The surface covered by this nanobody was a patch of strands and neighboring loops on a bacterial DUF4258 domain-containing protein, made up largely of isoleucines and aromatic rings, with arginines alongside.

The target sequence was: MKIQYSKHALAKIEERKIDKTLIERVLINAELTFYDIVNRTFVGISKVKIQEFETNLVVVYTKSEENFKIVTVYPCKNIEKEIKAKEKNRWIRI

The starting nanobody was: QVQLVESGGGLVQAGGSLRLSCAASGFTSEISAMRWYRQAPGKEREWVAAIIIDIDESYYADSVKGRFTISRDNAKNTVYLQMNSLKPEDTAVYYCNVVTMSSSGEVSSYWGQGTQVTVSA

Predicted starting complex, target first:
């Protein structure tokens, strides 16, 4: 499995102090996975702990065979609201 | 006028099989995904399976993997759910869902009326 990070994703990881091992865990075993039909990207979501706080990590990525490219990542506290909003207009659960 | 017409539900014994169909018509936007959901009495509607059209890939909820198969007929805009090795816990109203995207990127979702599947012990 090869994982590449976009410039934008690297900046977000640095700003938010996100451990790359958390991102890798989401890619391997996400609690929820969606396909974004607008951006044509995959979206993996799992609960994580960042700097002593529980949150949800959203990982946006593309893949081809076993090659992954991380497009962006972000923590999301109210994941139920985010999912409800995005399922209405772009995220397809898979 | 958009229409989703589901068929194929019924009563079947545990271990049996059913094939659900959903004929989709009247769409003016491009179909992006076709999906099946189900709702058991007293429970929230849950996702079962999906086909994502632009990548031509099928996905399944863990509870149905290996037993259910989603497929489509490209010529007829029809999606199917082949349900094998049925269990009483598969009892639910099954809903067809179609997702479209306009040329401007507007996404819409459409639901069928549902078809009852009852699996007896």
């Amino acid at each position: 499995m090869k994982i590449q990070y976009s410039k934008h994703a690297l900046a977000k990881i640095e700003e938010r102090k996100i451990d790359k091992t958390l991102i890798e865990r989401v890619l391997i075993n996400a609690e929820l996975t969606f396909y974004d039909i607008v951006n044509r990207t995959f979206v993996g979501i799992s609960k994580v702990k960042i700097q002593e706080f529980e949150t949800n990590l959203v990982v946006v990525y593309t893949k081809s065979e076993e090659n992954f490219k991380i497009v962006t990542v972000y923590p999301c506290k109210n994941i139920e609201k985010e999912i409800k909003a995005k399922e209405k207009n772009r995220w397809i659960r898979i | 006028q958009v229409q989703l017409v589901e068929s194929g539900g019924g009563l079947v014994q545990a271990g049996g099989s059913l094939r659900l169909s959903c004929a989709a018509s009247g769409f003016t936007s491009e179909i992006s995904a076709m999906r099946w959901y189900r709702q058991a009495p007293g429970k929230e509607r849950e996702w079962v399976a999906a086909i994502i059209i632009d990548i031509d890939e099928s996905y399944y909820a863990d509870s149905v993997k290996g037993r259910f198969t989603i497929s489509r007929d490209n010529a007829k805009n029809t999606v199917y759910l082949q349900m094998n090795s049925l269990k009483p816990e598969d009892t639910a109203v099954y809903y067809c869902n179609v997702v479209t995207m306009s040329s401007s990127g507007e996404v819409s979702s459409y639901w069928g009326q549902g078809t009852q599947v009852t699996v007896s012990a």

All structures and outcomes described here came from a structure prediction model, and none was measured in an experiment. Residues are numbered sequentially along each chain, without an antibody numbering scheme.

At the start, the binder's CDR2 loop lay against target Tyr35, Arg40, Phe42, Ile92 and Ile94. CDR1 and CDR3 both met Ile37 and Ile92, CDR3 also reached Asn89, and the binder's framework residue Trp47 rested on target Arg93 and Ile94. Each variant was made from the template, meaning the best design so far, and compared with it.

The first mutation, Ile52Lys, replaced a CDR2 side chain that sat against target Tyr35, Ile92 and Ile94. The variant ranked far worse. The nanobody could no longer be placed on the target with confidence, so there were no reliable contacts to read. A charged amine is costly to bury, and it probably suited these nonpolar neighbors poorly.

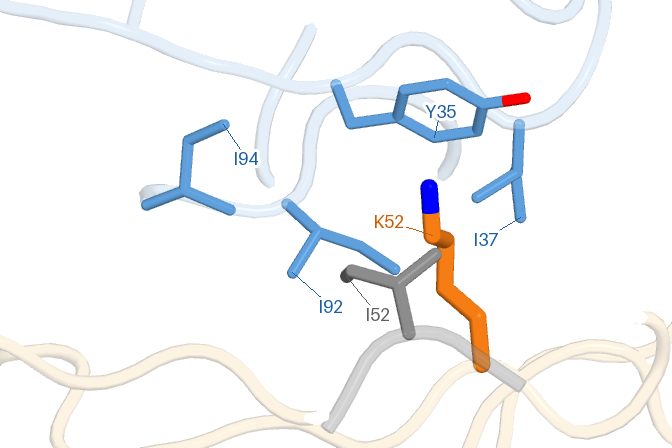
Ile52Lys is shown with the old side chain in gray, the new one in orange, and target Tyr35, Ile37, Ile92 and Ile94 in blue. These views use one predicted model apiece and draw its polar contacts as dashes; the text counts only contacts that most of the models share.

Asp54Glu lengthened a CDR2 acid that touched target Tyr35, hydrogen-bonded to it and formed a salt bridge with Arg40. The ranking stayed about the same, and the template was kept. Glutamate preserved those interactions and also leaned against Arg40, an addition that apparently counted for little in this design.

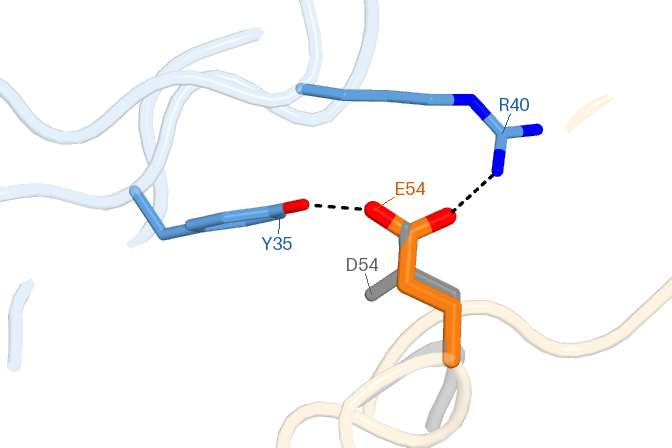
Asp54Glu is shown beside target Tyr35 and Arg40.

Ile52Met put a flexible, nonpolar side chain in place of the isoleucine that met target Tyr35, Ile92 and Ile94. It was strongly disfavored by the calculation, which found no dependable binding arrangement. Since methionine is uncharged, charge alone could not explain this position's sensitivity. The compact, branched shape of isoleucine probably mattered.

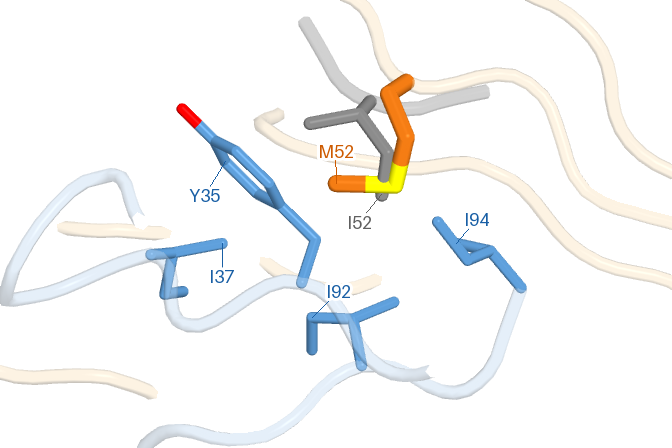
Ile52Met is shown among target Tyr35, Ile37, Ile92 and Ile94.

With Asp54Tyr, an aromatic ring replaced the acid that bonded to target Tyr35 and Arg40. This variant ranked about level with the template and was not adopted. The tyrosine lay against Arg40, giving up the salt bridge and the interactions with Tyr35. Aromatic rings often pair well with arginine, which may have offset the loss.

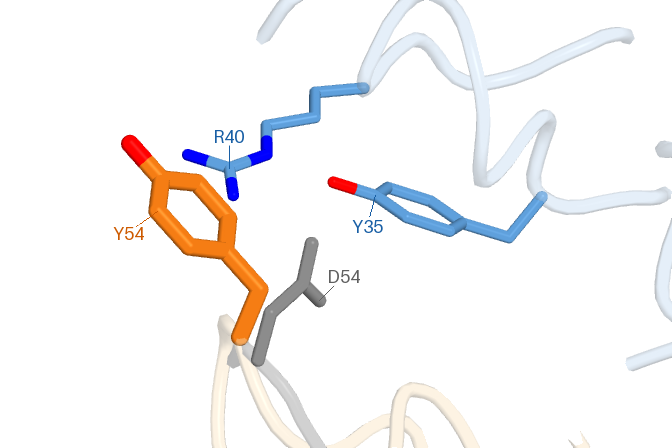
Asp54Tyr appears with target Tyr35 and Arg40.

Next door in CDR2, Ile55Leu altered a residue that rested on target Tyr35 and Phe42. The modelled interaction got stronger, and this variant became the template. Leucine touched the same rings, so the contacts did not explain the gain. Its branch point lies one carbon farther from the backbone, which may have allowed a more comfortable fit.

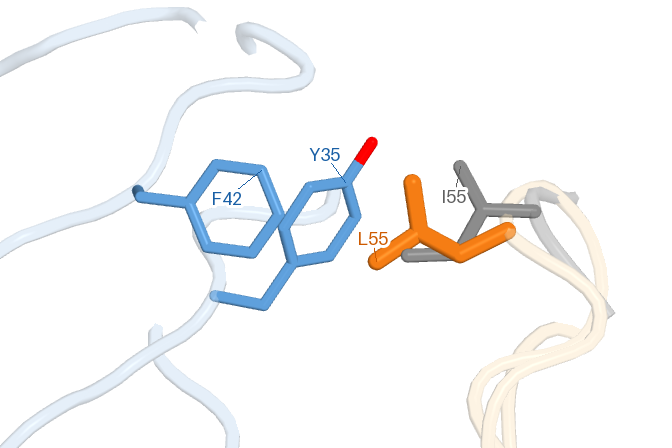
Ile55Leu is drawn with target Tyr35 and Phe42.

On the template now carrying Leu55, Ala33Met enlarged a small CDR1 residue that touched target Ile92. The variant ranked far worse. Methionine reached Tyr35 and Ile94 as well, binder Arg35 gained a hydrogen bond to the backbone of target Arg93, and binder Ile52 and Tyr59 picked up target Phe42. However, Ile52 left target Ile92 and Ile94, and binder Trp47 left Arg93. The added bulk seemed to displace packing that was worth more than the new contacts.

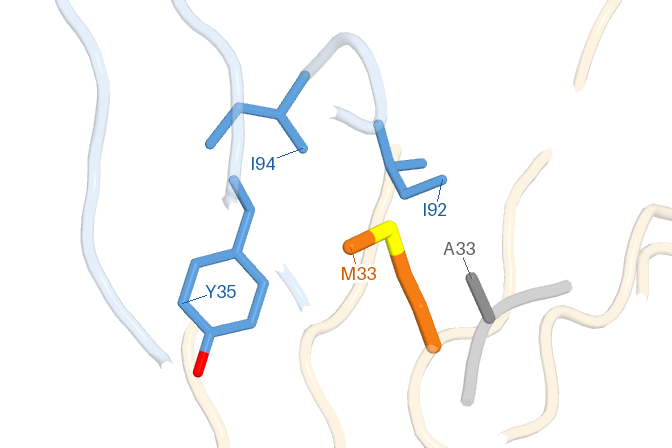
Ala33Met is shown with target Tyr35, Ile92 and Ile94.

Tyr59Asn exchanged the CDR2 ring lying on target Ile94 for a small polar amide. The modelled interaction became much weaker. Asparagine still touched Ile94, but it presumably offered far less nonpolar surface than the ring had. A contact can persist while its quality changes.

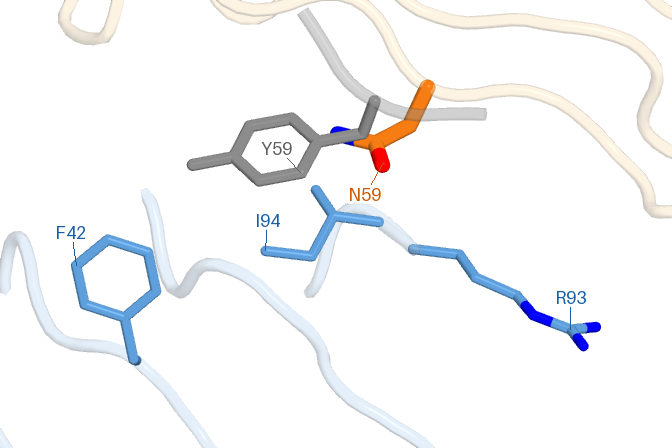
Tyr59Asn is shown near target Phe42, Arg93 and Ile94.

In CDR3, Met101Tyr changed a residue that, in this template, lay against target Val38. The calculation disfavored it. Tyrosine kept the same partner, leaving the cause unclear, although a rigid ring may have adapted less easily to this target loop than methionine did.

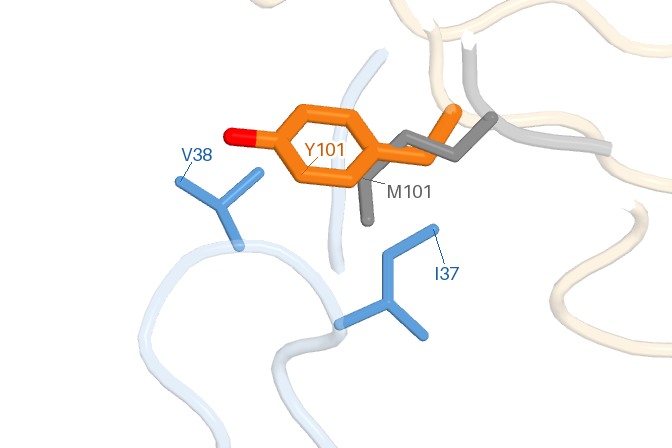
Met101Tyr appears beside target Ile37 and Val38.

Leu55Glu introduced a negative charge where leucine met target Tyr35 and Phe42. It ranked far below the template. Glutamate still touched both rings and formed a hydrogen bond to Tyr35, while binder Asp54 lost its own hydrogen bond and packing with that residue. The adjacent acids may have competed, and a carboxylate was probably a poor cover for the aromatic surface.

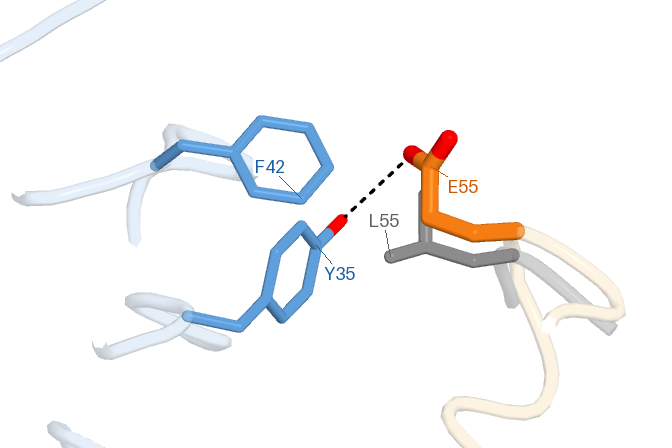
Leu55Glu is drawn against target Tyr35 and Phe42.

Ala33Phe placed a rigid ring at the CDR1 site where alanine touched target Ile92. The calculation strongly disfavored the variant. Phenylalanine contacted target Tyr35, Ile37 and Ile92, binder Ile52 and Tyr59 reached target Phe42, and Tyr59 hydrogen-bonded to target Lys63. As with methionine, binder Ile52 lost Ile92 and Ile94, and binder Trp47 lost Arg93. The repeated pattern suggested that position 33 had to stay small for the surrounding residues to seat properly.

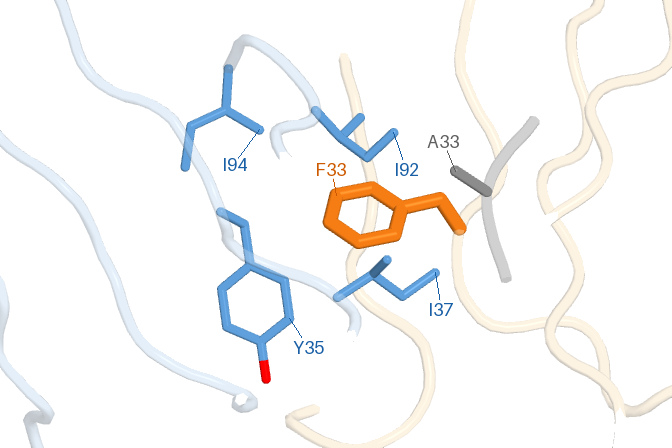
Ala33Phe is shown among target Tyr35, Ile37, Ile92 and Ile94.

Tyr59Trp substituted a larger aromatic group for the tyrosine resting on target Ile94. The variant ranked worse. Tryptophan maintained that contact, and the setback was smaller than with asparagine. A plausible reading was that a ring helped here and that tyrosine had the more suitable dimensions.

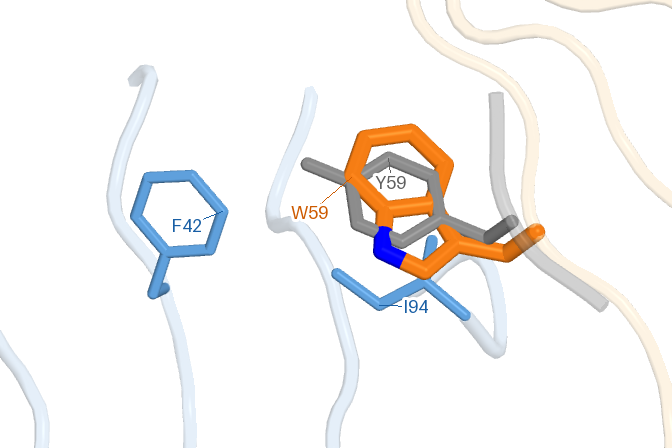
Tyr59Trp appears with target Phe42 and Ile94.

Ile52Tyr brought an aromatic ring to the CDR2 position that contacted target Tyr35, Ile92 and Ile94. The result ranked far worse, and the prediction gave no trustworthy placement of the binder. Charged, flexible and aromatic replacements had now all fared alike, supporting the inference that this site depended on the shape of isoleucine.

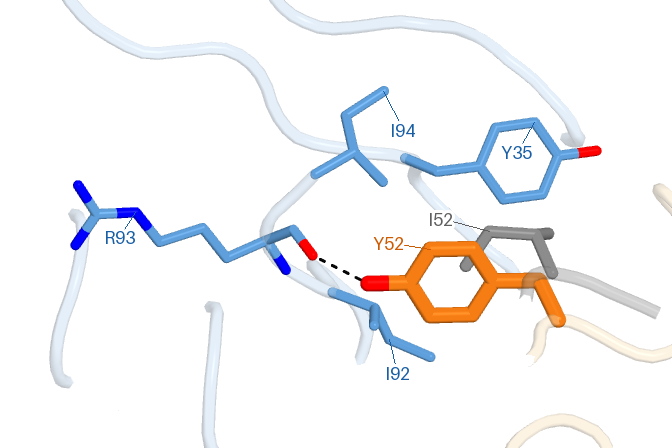
Ile52Tyr is shown with target Tyr35, Ile92, Arg93 and Ile94.

In CDR1, Ser32Phe replaced a small polar residue lying against target Ile37. The modelled interaction got weaker. Despite its size, phenylalanine only grazed Ile37 and Arg40, so it seemed to sacrifice the serine's close contact without finding a surface of its own.

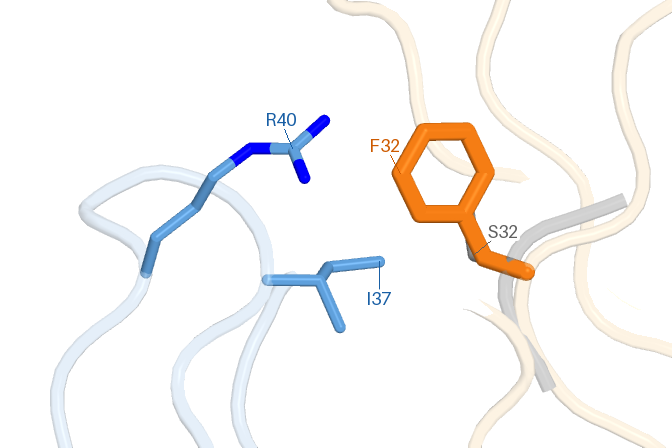
Ser32Phe is drawn near target Ile37 and Arg40.

Asp54Glu was then made on the Leu55 template, where aspartate still touched and hydrogen-bonded to target Tyr35 and paired with Arg40. It was favored by the calculation and became the new template. As before, glutamate retained these interactions and added packing against Arg40, so the contacts did not reveal why the outcome differed. The two backgrounds differed only at position 55, suggesting that the neighboring leucine let the longer acid settle more favorably.

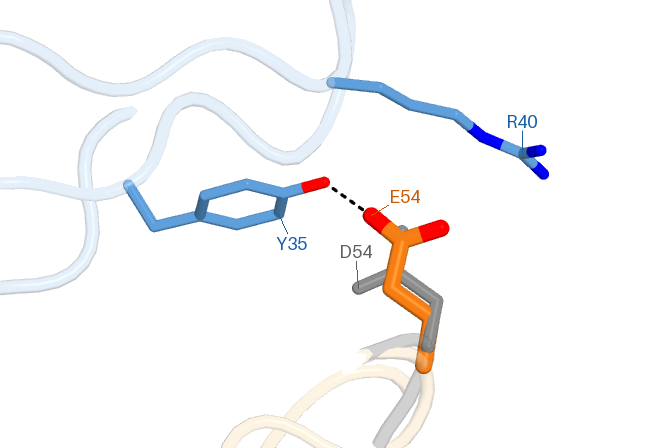
Asp54Glu is shown next to target Tyr35 and Arg40.

With Glu54 and Leu55 in place, Gly105Lys added a long, positively charged side chain at a CDR3 position that had no consistent contact with the target. The variant ranked better and was carried forward as the template. Lysine merely brushed target Val38, too little to account for the gain. Replacing glycine might have restrained the loop, but this remained a conjecture.

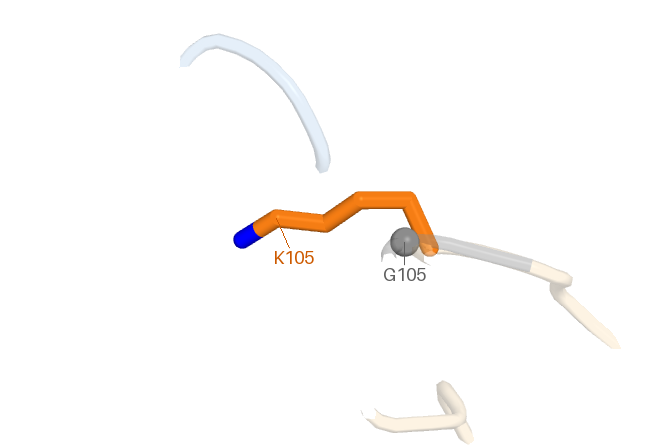
Gly105Lys is shown with no target residue close enough to be drawn.

Arg35Phe swapped the binder's CDR1 arginine, which lay against target Ile92, for a nonpolar ring. It ranked far worse, and the complex could not be modelled with confidence. A hydrophobic partner does not guarantee that a ring will fit: arginine's slender, flexible stem may have suited the space, or its charged tip may have supported the local structure.

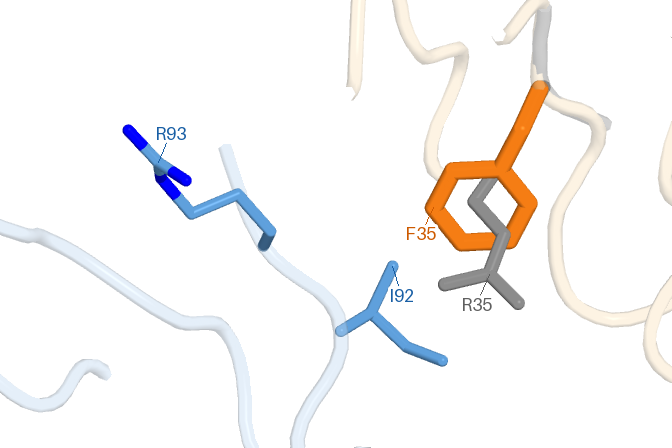
Arg35Phe is shown laid onto the earlier design's pose, with target Ile92 and Arg93.

The best design overall was Asp54Glu + Ile55Leu + Gly105Lys. It ranked far better than the starting nanobody, and its interface was predicted with confidence.

Its sequence was: QVQLVESGGGLVQAGGSLRLSCAASGFTSEISAMRWYRQAPGKEREWVAAIIIELDESYYADSVKGRFTISRDNAKNTVYLQMNSLKPEDTAVYYCNVVTMSSSKEVSSYWGQGTQVTVSA

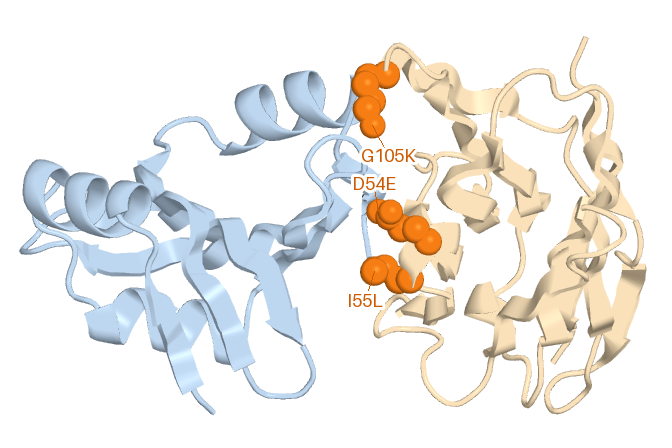
The whole final complex is shown with the target in pale blue, the binder in pale orange, and the side chains from Asp54Glu + Ile55Leu + Gly105Lys as orange spheres.

Against this target, the predictions favored a closely fitted, mostly nonpolar cover over Tyr35, Phe42, Ile92 and Ile94. On the binder, that meant a branched isoleucine at 52, leucine at 55 against the aromatic rings, tyrosine at 59 over target Ile94, and arginine retained at 35 beside target Ile92. Position 54 was more tolerant, but alongside Leu55 the calculation preferred glutamate to aspartate for engaging target Tyr35 and Arg40. It also preferred methionine to tyrosine at 101 and, for uncertain reasons, lysine to glycine at 105. Binder Trp47, Val99 and Val107 completed the interface, although their preferences were not tested.

The predictions disfavored replacing Ile52 or Arg35, putting an acid at 55, exchanging Tyr59 for a small amide or a larger ring, and adding bulk at 32 or 33. Larger side chains could gain contacts and still rank far worse when the existing packing on target Ile92, Arg93 and Ile94 was disturbed. Within the contact patch, the calculation favored small adjustments of shape and reach that kept each residue's chemistry.